Designing a minibinder against the alkaline shock family protein YloU

The target is YloU, an alkaline shock family protein from Actinomycetes, or possibly one domain of it. All structures and binding effects here are computed, not measured.

Target sequence: MTSAATELAGVTARPEATELPGATTIDERVVRRIAARAATEVAGVEPDVRVRAEVVGTGATLHVRLPVRYPSPVARVTDACRAHLIARTEALTGLTVPRVDIEVSAMVPEPPERRVR

Starting design: NLSLIEIAVHILLNERPYFKKDGKWDRKLIKSFLRGGKAPNSDIRLAPPKDMSEEELDKLVDEVIEKLNAQ

Modelled complex:
């Protein structure tokens, strides 16, 4: 009786009913960090990316200040950045990202090639 | 780093069909873009200097168009 009851309780227990912290609410700071990191992964984006995130319900709006390498075509870089930001942010947070506002904050020239004579 | 004028000229040259009207640079579109409006064909904006007066903005627009016409 005791053994059988214990085994039944063990089987009916919810061992993976552990709730992860923040599973139902995503901190805007987490979204910002994810998006800023993802932006630096895009070719033509310089490291000093700044992101603000506004999370409402299951959606996030991203506001990005994007430093771009000169003379990269800005539209190409911003299109790639937008696509990558959406994909990475949705994958890692589970939120939908219906809007990304991209502001080009700087263009940084490529360092001149060194020449040795 | 490039100045705001240099950044604007670079973008406008790459997007020139969308910023021109009747073969001429569209001042109204350029002014809108320089004050932070969305580009007509691409989904990008510039970060204009804050606290810019209307007079300062008009001077900026004139300088940008002058540089574009010098290309």
């Amino acid at each position: 009786m005791t053994s059988a009851a214990t085994e039944l309780a063990g089987v009916t227990a919810r061992p993976e009913a552990t709730e992860l912290p923040g599973a139902t609410t995503i901190d805007e700071r987490v979204v910002r960090r994810i998006a800023a990191r993802a932006a630096t992964e895009v070719a033509g984006v310089e490291p000093d990316v700044r992101v603000r995130a506004e999370v409402v319900g299951t959606g996030a709006t991203l506001h990005v200040r994007l430093p771009v390498r000169y003379p990269s075509p800005v539209a190409r870089v911003t299109d790639a950045c937008r696509a990558h930001l959406i994909a990475r942010t949705e994958a890692l947070t589970g939120l939908t990202v219906p809007r990304v506002d991209i502001e080009v904050s700087a263009m940084v020239p490529e360092p001149p090639e060194r020449r040795v004579r | 780093n490039l100045s705001l004028i240099e950044i604007a000229v670079h973008i406008l040259l790459n997007e020139r069909p969308y910023f021109k009207k009747d073969g001429k640079w569209d001042r109204k579109l350029i002014k809108s873009f320089l004050r932070g409006g969305k580009a007509p064909n691409s989904d990008i904006r510039l970060a204009p200097p804050k606290d810019m007066s209307e007079e300062e903005l008009d001077k900026l627009v004139d300088e940008v168009i002058e540089k574009l016409n010098a290309q």

The 71-residue binder rests on the target through two regions. Near its N-terminus, Leu2 packs against target Tyr70, Met107 and Pro109 and hydrogen-bonds to Met107, backbone to backbone. From the first helix, Ile7 contacts target Ala106 and Met107, His10 lies against target Tyr70, Pro71 and Met107 while hydrogen-bonding to the Ser72 backbone, and Ile11 meets target Val74.

The second region is a loop. Its Arg45 and Ala47 pair their backbones with the target strand at Ile102 and Val104, Ile44 packs on target Val74 and Thr78, and Asp43 forms a salt bridge with target Arg82. Each variant is made from, and compared with, the baseline: the best design so far. All substitutions are in the binder.

1. The variant combining Asn14 to Asp and Leu29 to Lys is predicted to be affinity-enhancing. Asn14, in the first helix, has no stable contact, whereas Asp14 hydrogen-bonds to the backbone of target Ala75. A carboxylate suits the free amides at the start of a helix, which may explain the gain. Position 29, in the second helix, stays off the interface. Elsewhere, Lys38 gains a salt bridge with target Asp101, and the Ser42 backbone bonds to target Arg82. Both substitutions enter the baseline.

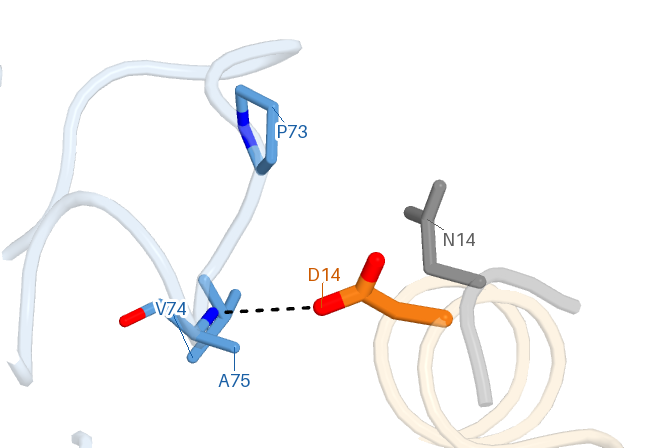
Asn14 to Asp near target Pro73, Val74 and Ala75, with the old side chain gray, the new one orange and target residues blue. Here and below, any dashes link polar atoms that lie close in one sampled model; a bond that most other predictions lack is treated as absent in the text.

2. Changing Asn41 to Gly and Asp43 to Asn improves predicted binding. In the loop, Gly41 gives up a faint touch on target Ala75, while Asn43 keeps the backbone hydrogen bond to target Arg82 but loses the salt bridge. That bridge appears dispensable, though the contacts do not explain the gain. Both substitutions are carried forward.

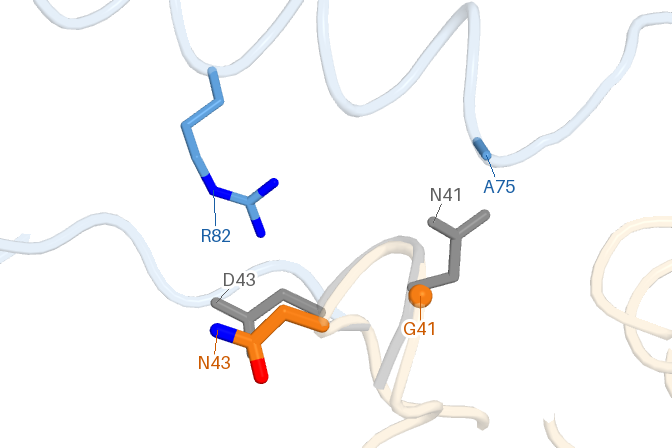
Asp43 to Asn and Asn41 to Gly, with target Ala75 and Arg82.

3. The computed verdict on Leu2 to Gln, His10 to Glu and Ile11 to Met is much worse binding. The pose shifts, and Gln2 holds none of leucine's contacts. Glu10 leaves target Tyr70, Pro71 and Met107 for Pro73 and Val74, and Met11 reaches target Val104 as well as Val74. The new contacts seem a poor exchange for the original nonpolar packing.

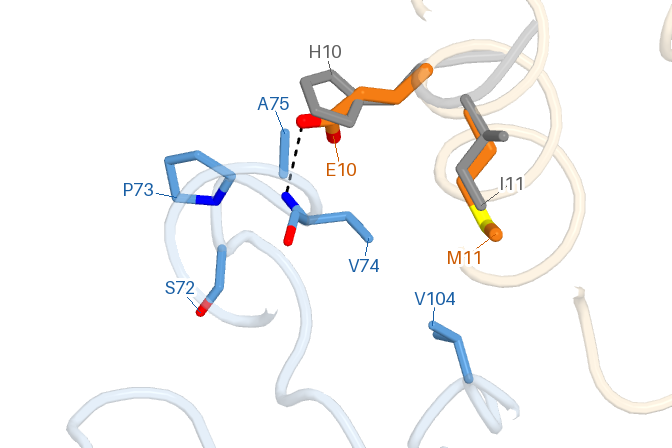
His10 to Glu and Ile11 to Met near target Ser72, Val74 and Val104, with the old binder laid onto the new pose.

4. Evaluated together, Leu2 to Glu, Ile44 to Val and Arg45 to Lys severely hurt predicted binding. No reliable pose emerges. In the baseline, Ile44 packs on target Thr78, Ile102 and Val104, and Arg45 forms a salt bridge with target Glu103. Shortening these side chains could loosen the loop, while Glu2 brings charge to a nonpolar patch.

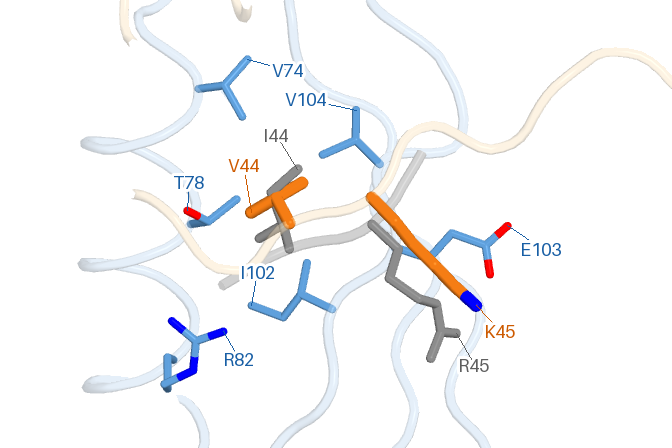
Ile44 to Val and Arg45 to Lys, with target Thr78, Ile102, Glu103 and Val104.

5. With Ile7 to Val and Ile11 to Leu, predicted binding goes down sharply. The binder cannot be placed with confidence, although both side chains remain hydrophobic. The fit of the first helix against target Ala106, Met107 and Val74 may therefore depend on size and branching.

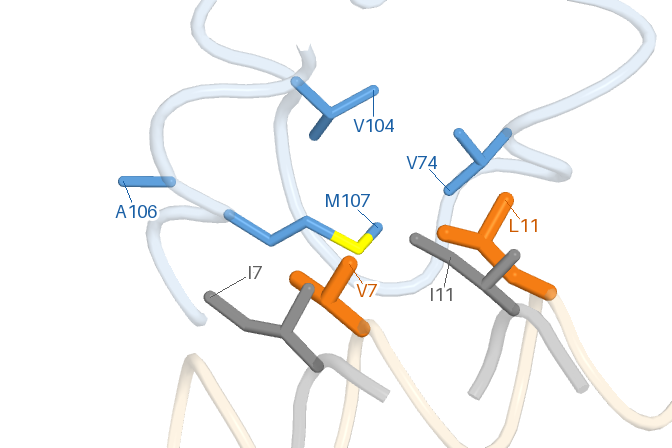
Ile7 to Val and Ile11 to Leu, with target Val74, Ala106 and Met107.

6. The pair Leu2 to Ile and His10 to Tyr greatly destabilizes the modelled complex. There is no dependable pose to inspect. Isoleucine branches closer to the backbone than leucine, and tyrosine is larger than histidine and cannot copy its bonding geometry. Either could disturb the packing around target Tyr70 and Met107.

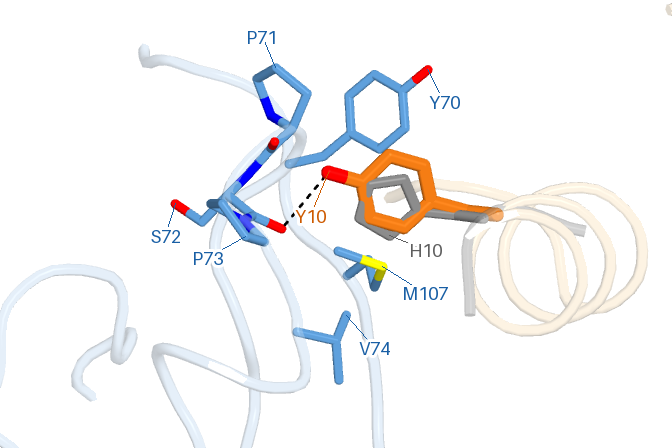
His10 to Tyr, with target Tyr70, Pro71, Ser72 and Met107.

7. The variant with Asn1 to Met and Asp14 to Trp is predicted to be strongly affinity-lowering. Met1 packs on target Ala106, which Asn1 only brushes. Trp14 still meets target Pro73, but loses the hydrogen bonds that Asp14 makes in the baseline to the target backbone at Val74 and Ala75. Added bulk apparently cannot replace a well-placed acceptor.

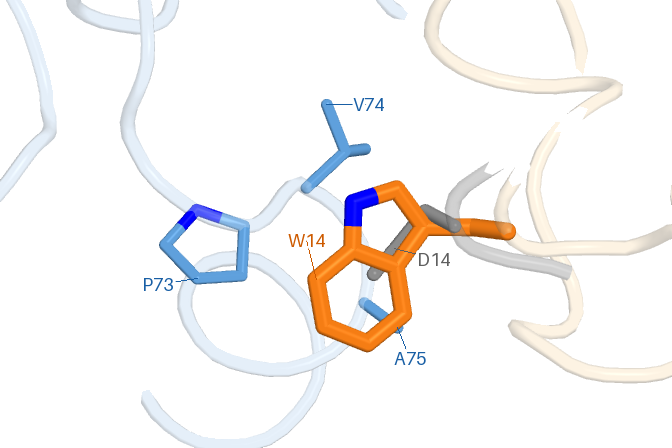
Asp14 to Trp, with target Pro73, Val74 and Ala75.

8. Introducing Ile7 to Met, Ile11 to Asp and Asn43 to Gln greatly weakens predicted binding. The pose becomes uncertain. Asp11 is a plausible cause, since it puts a charge where isoleucine covers target Val74, but the more flexible Met7 or the longer Gln43 could contribute.

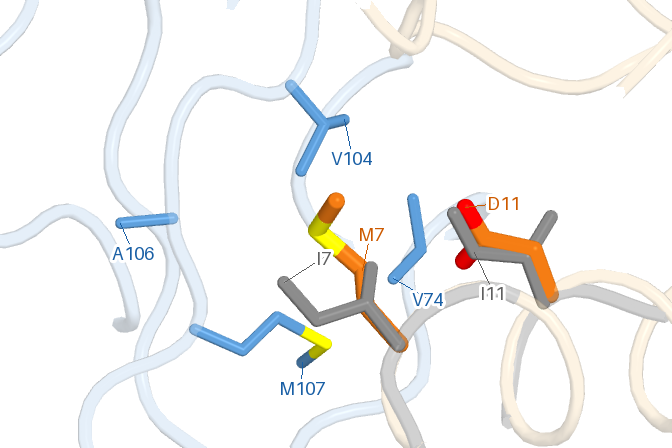
Ile7 to Met and Ile11 to Asp near target Val74, Ala106 and Met107, with the variant laid onto the earlier design's pose.

9. For Leu2 to Val with Ser42 to Tyr, the computed verdict is far poorer binding. Val2 retains leucine's contacts. Tyr42, however, loses serine's packing on target Ala75 and its backbone bond to target Arg82, and nearby Ile44 slips off target Val104. This points toward the bulky ring in the loop, without clearing valine.

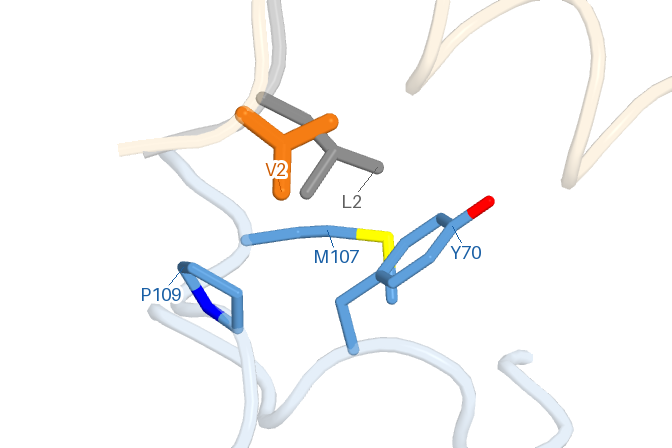
Leu2 to Val, with target Tyr70, Met107 and Pro109.

10. Modelling Ser42 to Arg and Leu46 to Gln shows a heavy cost to binding. Arg42 keeps serine's contacts and adds a salt bridge with target Asp79, while position 46 still only grazes the target strand. Yet Ile44 again loses target Val104, and His10 loses target Pro71. A large residue at 42 may unsettle the packing by more than a salt bridge repays.

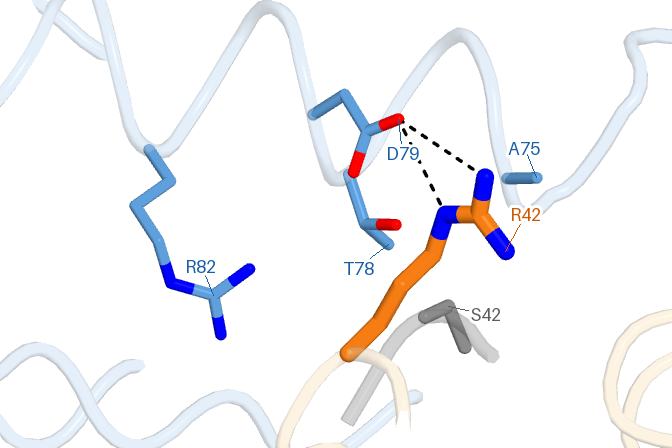
Ser42 to Arg, with target Ala75, Asp79 and Arg82.

11. With His10 to Trp and Ala47 to Lys, expected binding falls steeply. No trustworthy pose is found. Tryptophan may be too large for histidine's place beside target Tyr70 and Pro71. Lysine could in principle pair with target Glu103, on which Ala47 rests, but nothing here shows that it does.

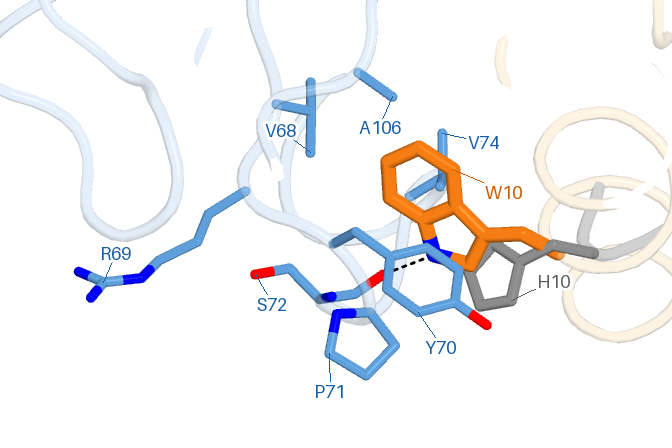
His10 to Trp, with target Tyr70, Pro71 and Ser72.

12. The combination of Asn1 to Thr and Asp14 to Asn strongly destabilizes the predicted complex. Position 1 remains marginal to the interface. Restoring Asn14 removes the packing on target Pro73 and the bonds to the target backbone at Val74 and Ala75. Since the two residues are similar in size, aspartate's charge probably matters.

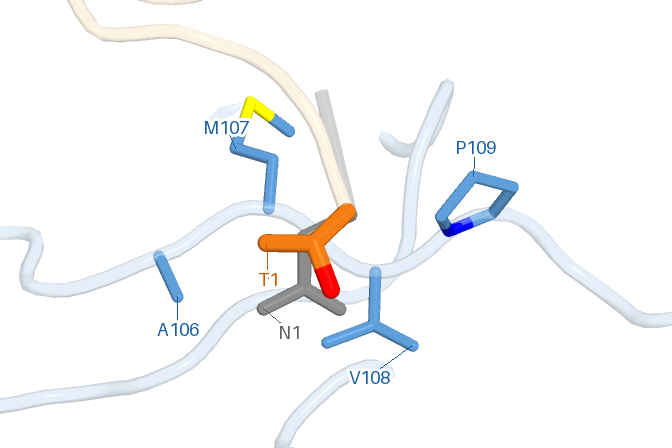
Asn1 to Thr, with target Ala106, Met107, Val108 and Pro109.

13. The variant carrying Ser32 to Arg, Ile44 to Phe and Pro48 to Leu is predicted to be affinity-enhancing. Phe44 keeps isoleucine's packing on target Thr78, Ile102 and Val104 and extends it to Val74 and Ala75. Positions 32 and 48 make no lasting contact, so better filling of this hydrophobic groove is the likeliest explanation. Ser42 also gains hydrogen bonds to target Asp79 and the Ala75 backbone, while the links from Asp14, Lys38 and Asn43 to target Ala75, Asp101 and Arg82, respectively, drop away. All three substitutions join the baseline.

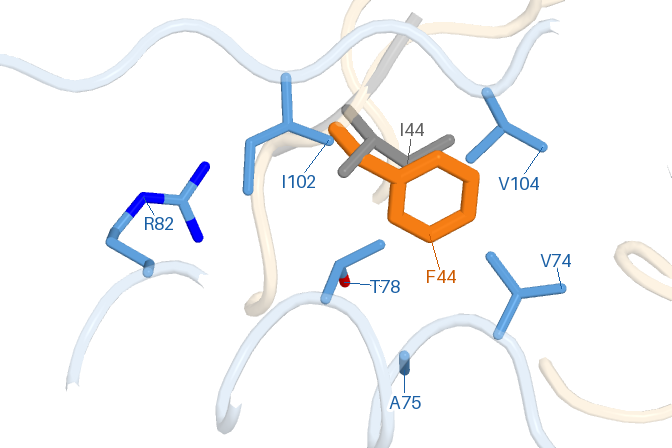
Ile44 to Phe, with target Val74, Ala75, Thr78, Ile102 and Val104.

14. Making Leu2 to Ala, Glu15 to Leu and Phe44 to Val drastically weakens predicted binding. The binder has no convincing placement. Glu15, in the first helix, only skims target Ala75, so the likelier cause is the loss of hydrophobic bulk in both contact regions at once.

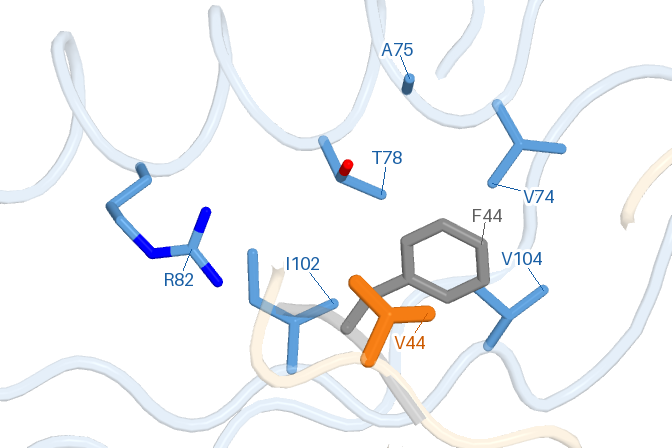
Phe44 to Val, with target Val74, Thr78, Ile102 and Val104.

15. The verdict on Leu2 to Glu with Ile7 to Val is much weaker modelled binding. Glu2 abandons target Tyr70, Met107 and Pro109, as might be expected of a charge on a nonpolar surface. The shorter Val7 keeps target Met107 but loses Ala106, and Ser42 loses its bonds to target Ala75 and Arg82.

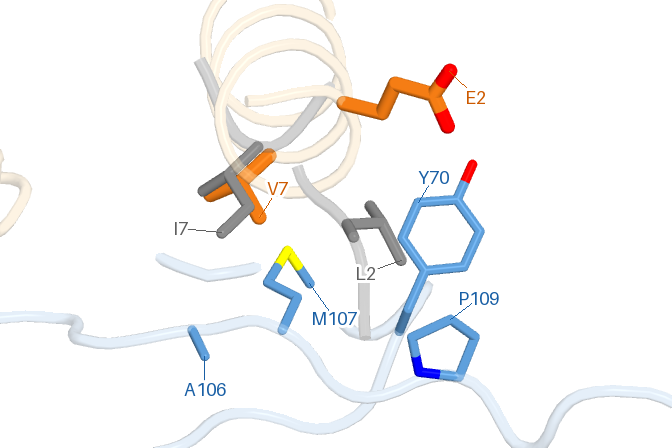
Ile7 to Val and Leu2 to Glu, with target Tyr70, Ala106, Met107 and Pro109.

16. When evaluated, Asn1 to Gln and Ile7 to Val hurt predicted binding. Gln1 is as peripheral as asparagine, Val7 again loses target Ala106, and Ser42 lets go of its bonds to target Ala75 and Asp79. The drop is smaller than in the previous variant, suggesting that Glu2 carries a cost of its own.

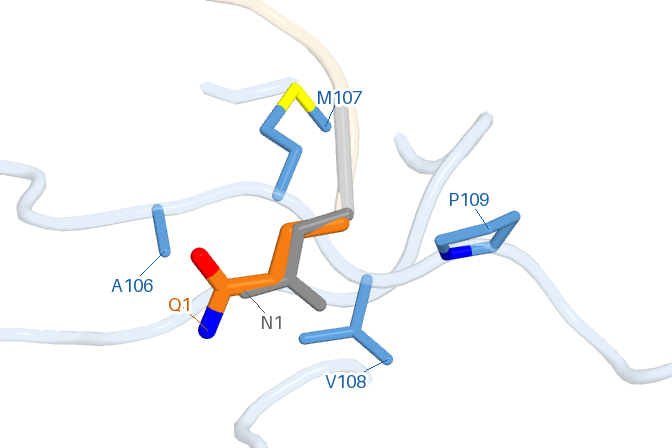
Asn1 to Gln, with target Ala106, Met107, Val108 and Pro109.

17. With Asn1 to Glu and Ala47 to Thr, computed binding goes down. Glu1 stays at the fringe. Thr47 preserves alanine's contacts and adds hydrogen bonds to target Glu103 and the Val104 backbone, but Ser42 loses its bonds to target Ala75, Asp79 and Arg82. Gains at one end of the loop may come at the other end's expense.

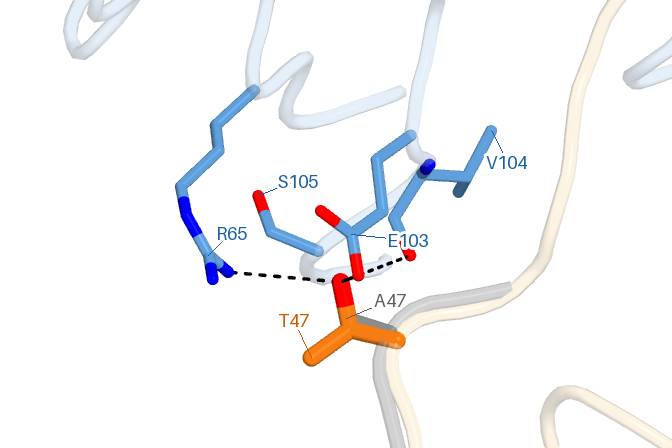
Ala47 to Thr, with target Glu103, Val104 and Ser105.

18. Together, Leu2 to Asn, Ile7 to Val and Ile11 to Gln greatly destabilize the modelled complex. Asn2 detaches, Gln11 only skims target Val74 and Ala75, and Ser42 again loses its hydrogen bonds. Val7 keeps target Ala106 and Met107 here and even reaches Val104, so the polar residues on nonpolar sites are the likelier culprits.

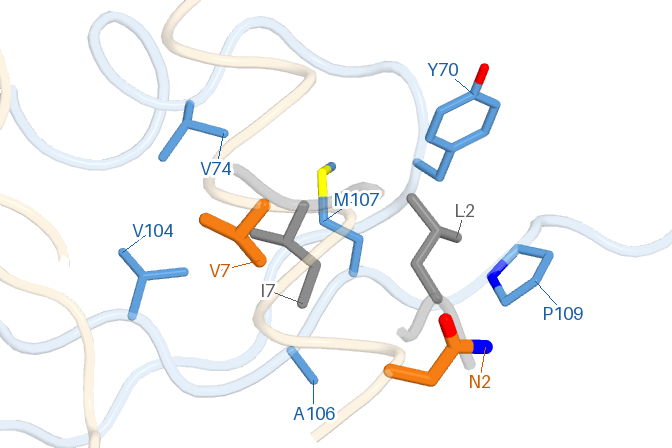
Ile7 to Val and Leu2 to Asn, with target Tyr70, Val104, Ala106, Met107 and Pro109.

The best design is variant 13, with a confidently modelled interface and far better predicted binding than the start. It carries Asp14, Lys29, Arg32, Gly41, Asn43, Phe44 and Leu48.

Final design: NLSLIEIAVHILLDERPYFKKDGKWDRKKIKRFLRGGKAPGSNFRLALPKDMSEEELDKLVDEVIEKLNAQ

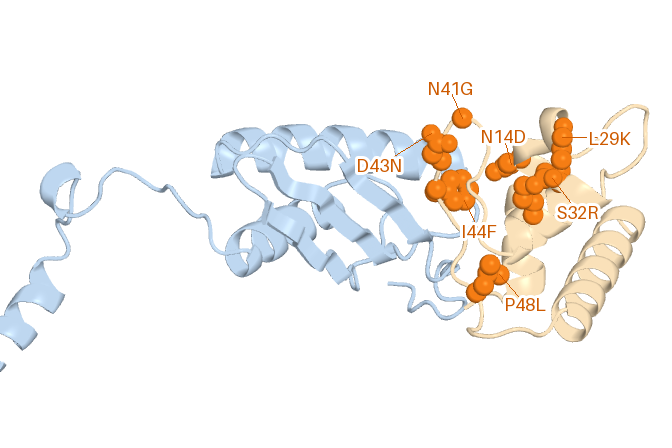
The final complex, with the target pale blue, the binder pale orange and side chains that differ from the start as orange spheres.

Every variant changes several residues, so preferences at single positions are inferences. At the binder's N-terminal end, the predictions favor Leu2, Ile7 and Ile11 covering the nonpolar surface around target Tyr70, Val74, Ala106, Met107 and Pro109, with His10 bonding to the target's Ser72 backbone. They also favor aspartate at 14, near the start of the target helix.

In the binder's loop, they favor a large hydrophobic residue, Phe44, between the target's helix and strand, a small hydrogen-bonding Ser42 beside target Ala75 and Asp79, and backbone pairing from Arg45 and Ala47 to target Ile102 and Val104. They argue against polar or charged residues at 2 and 11, smaller ones at 7 and 44, larger rings at 10 and bulk at 42. An extra salt bridge or hydrogen bond is not expected to help if the existing fit suffers for it.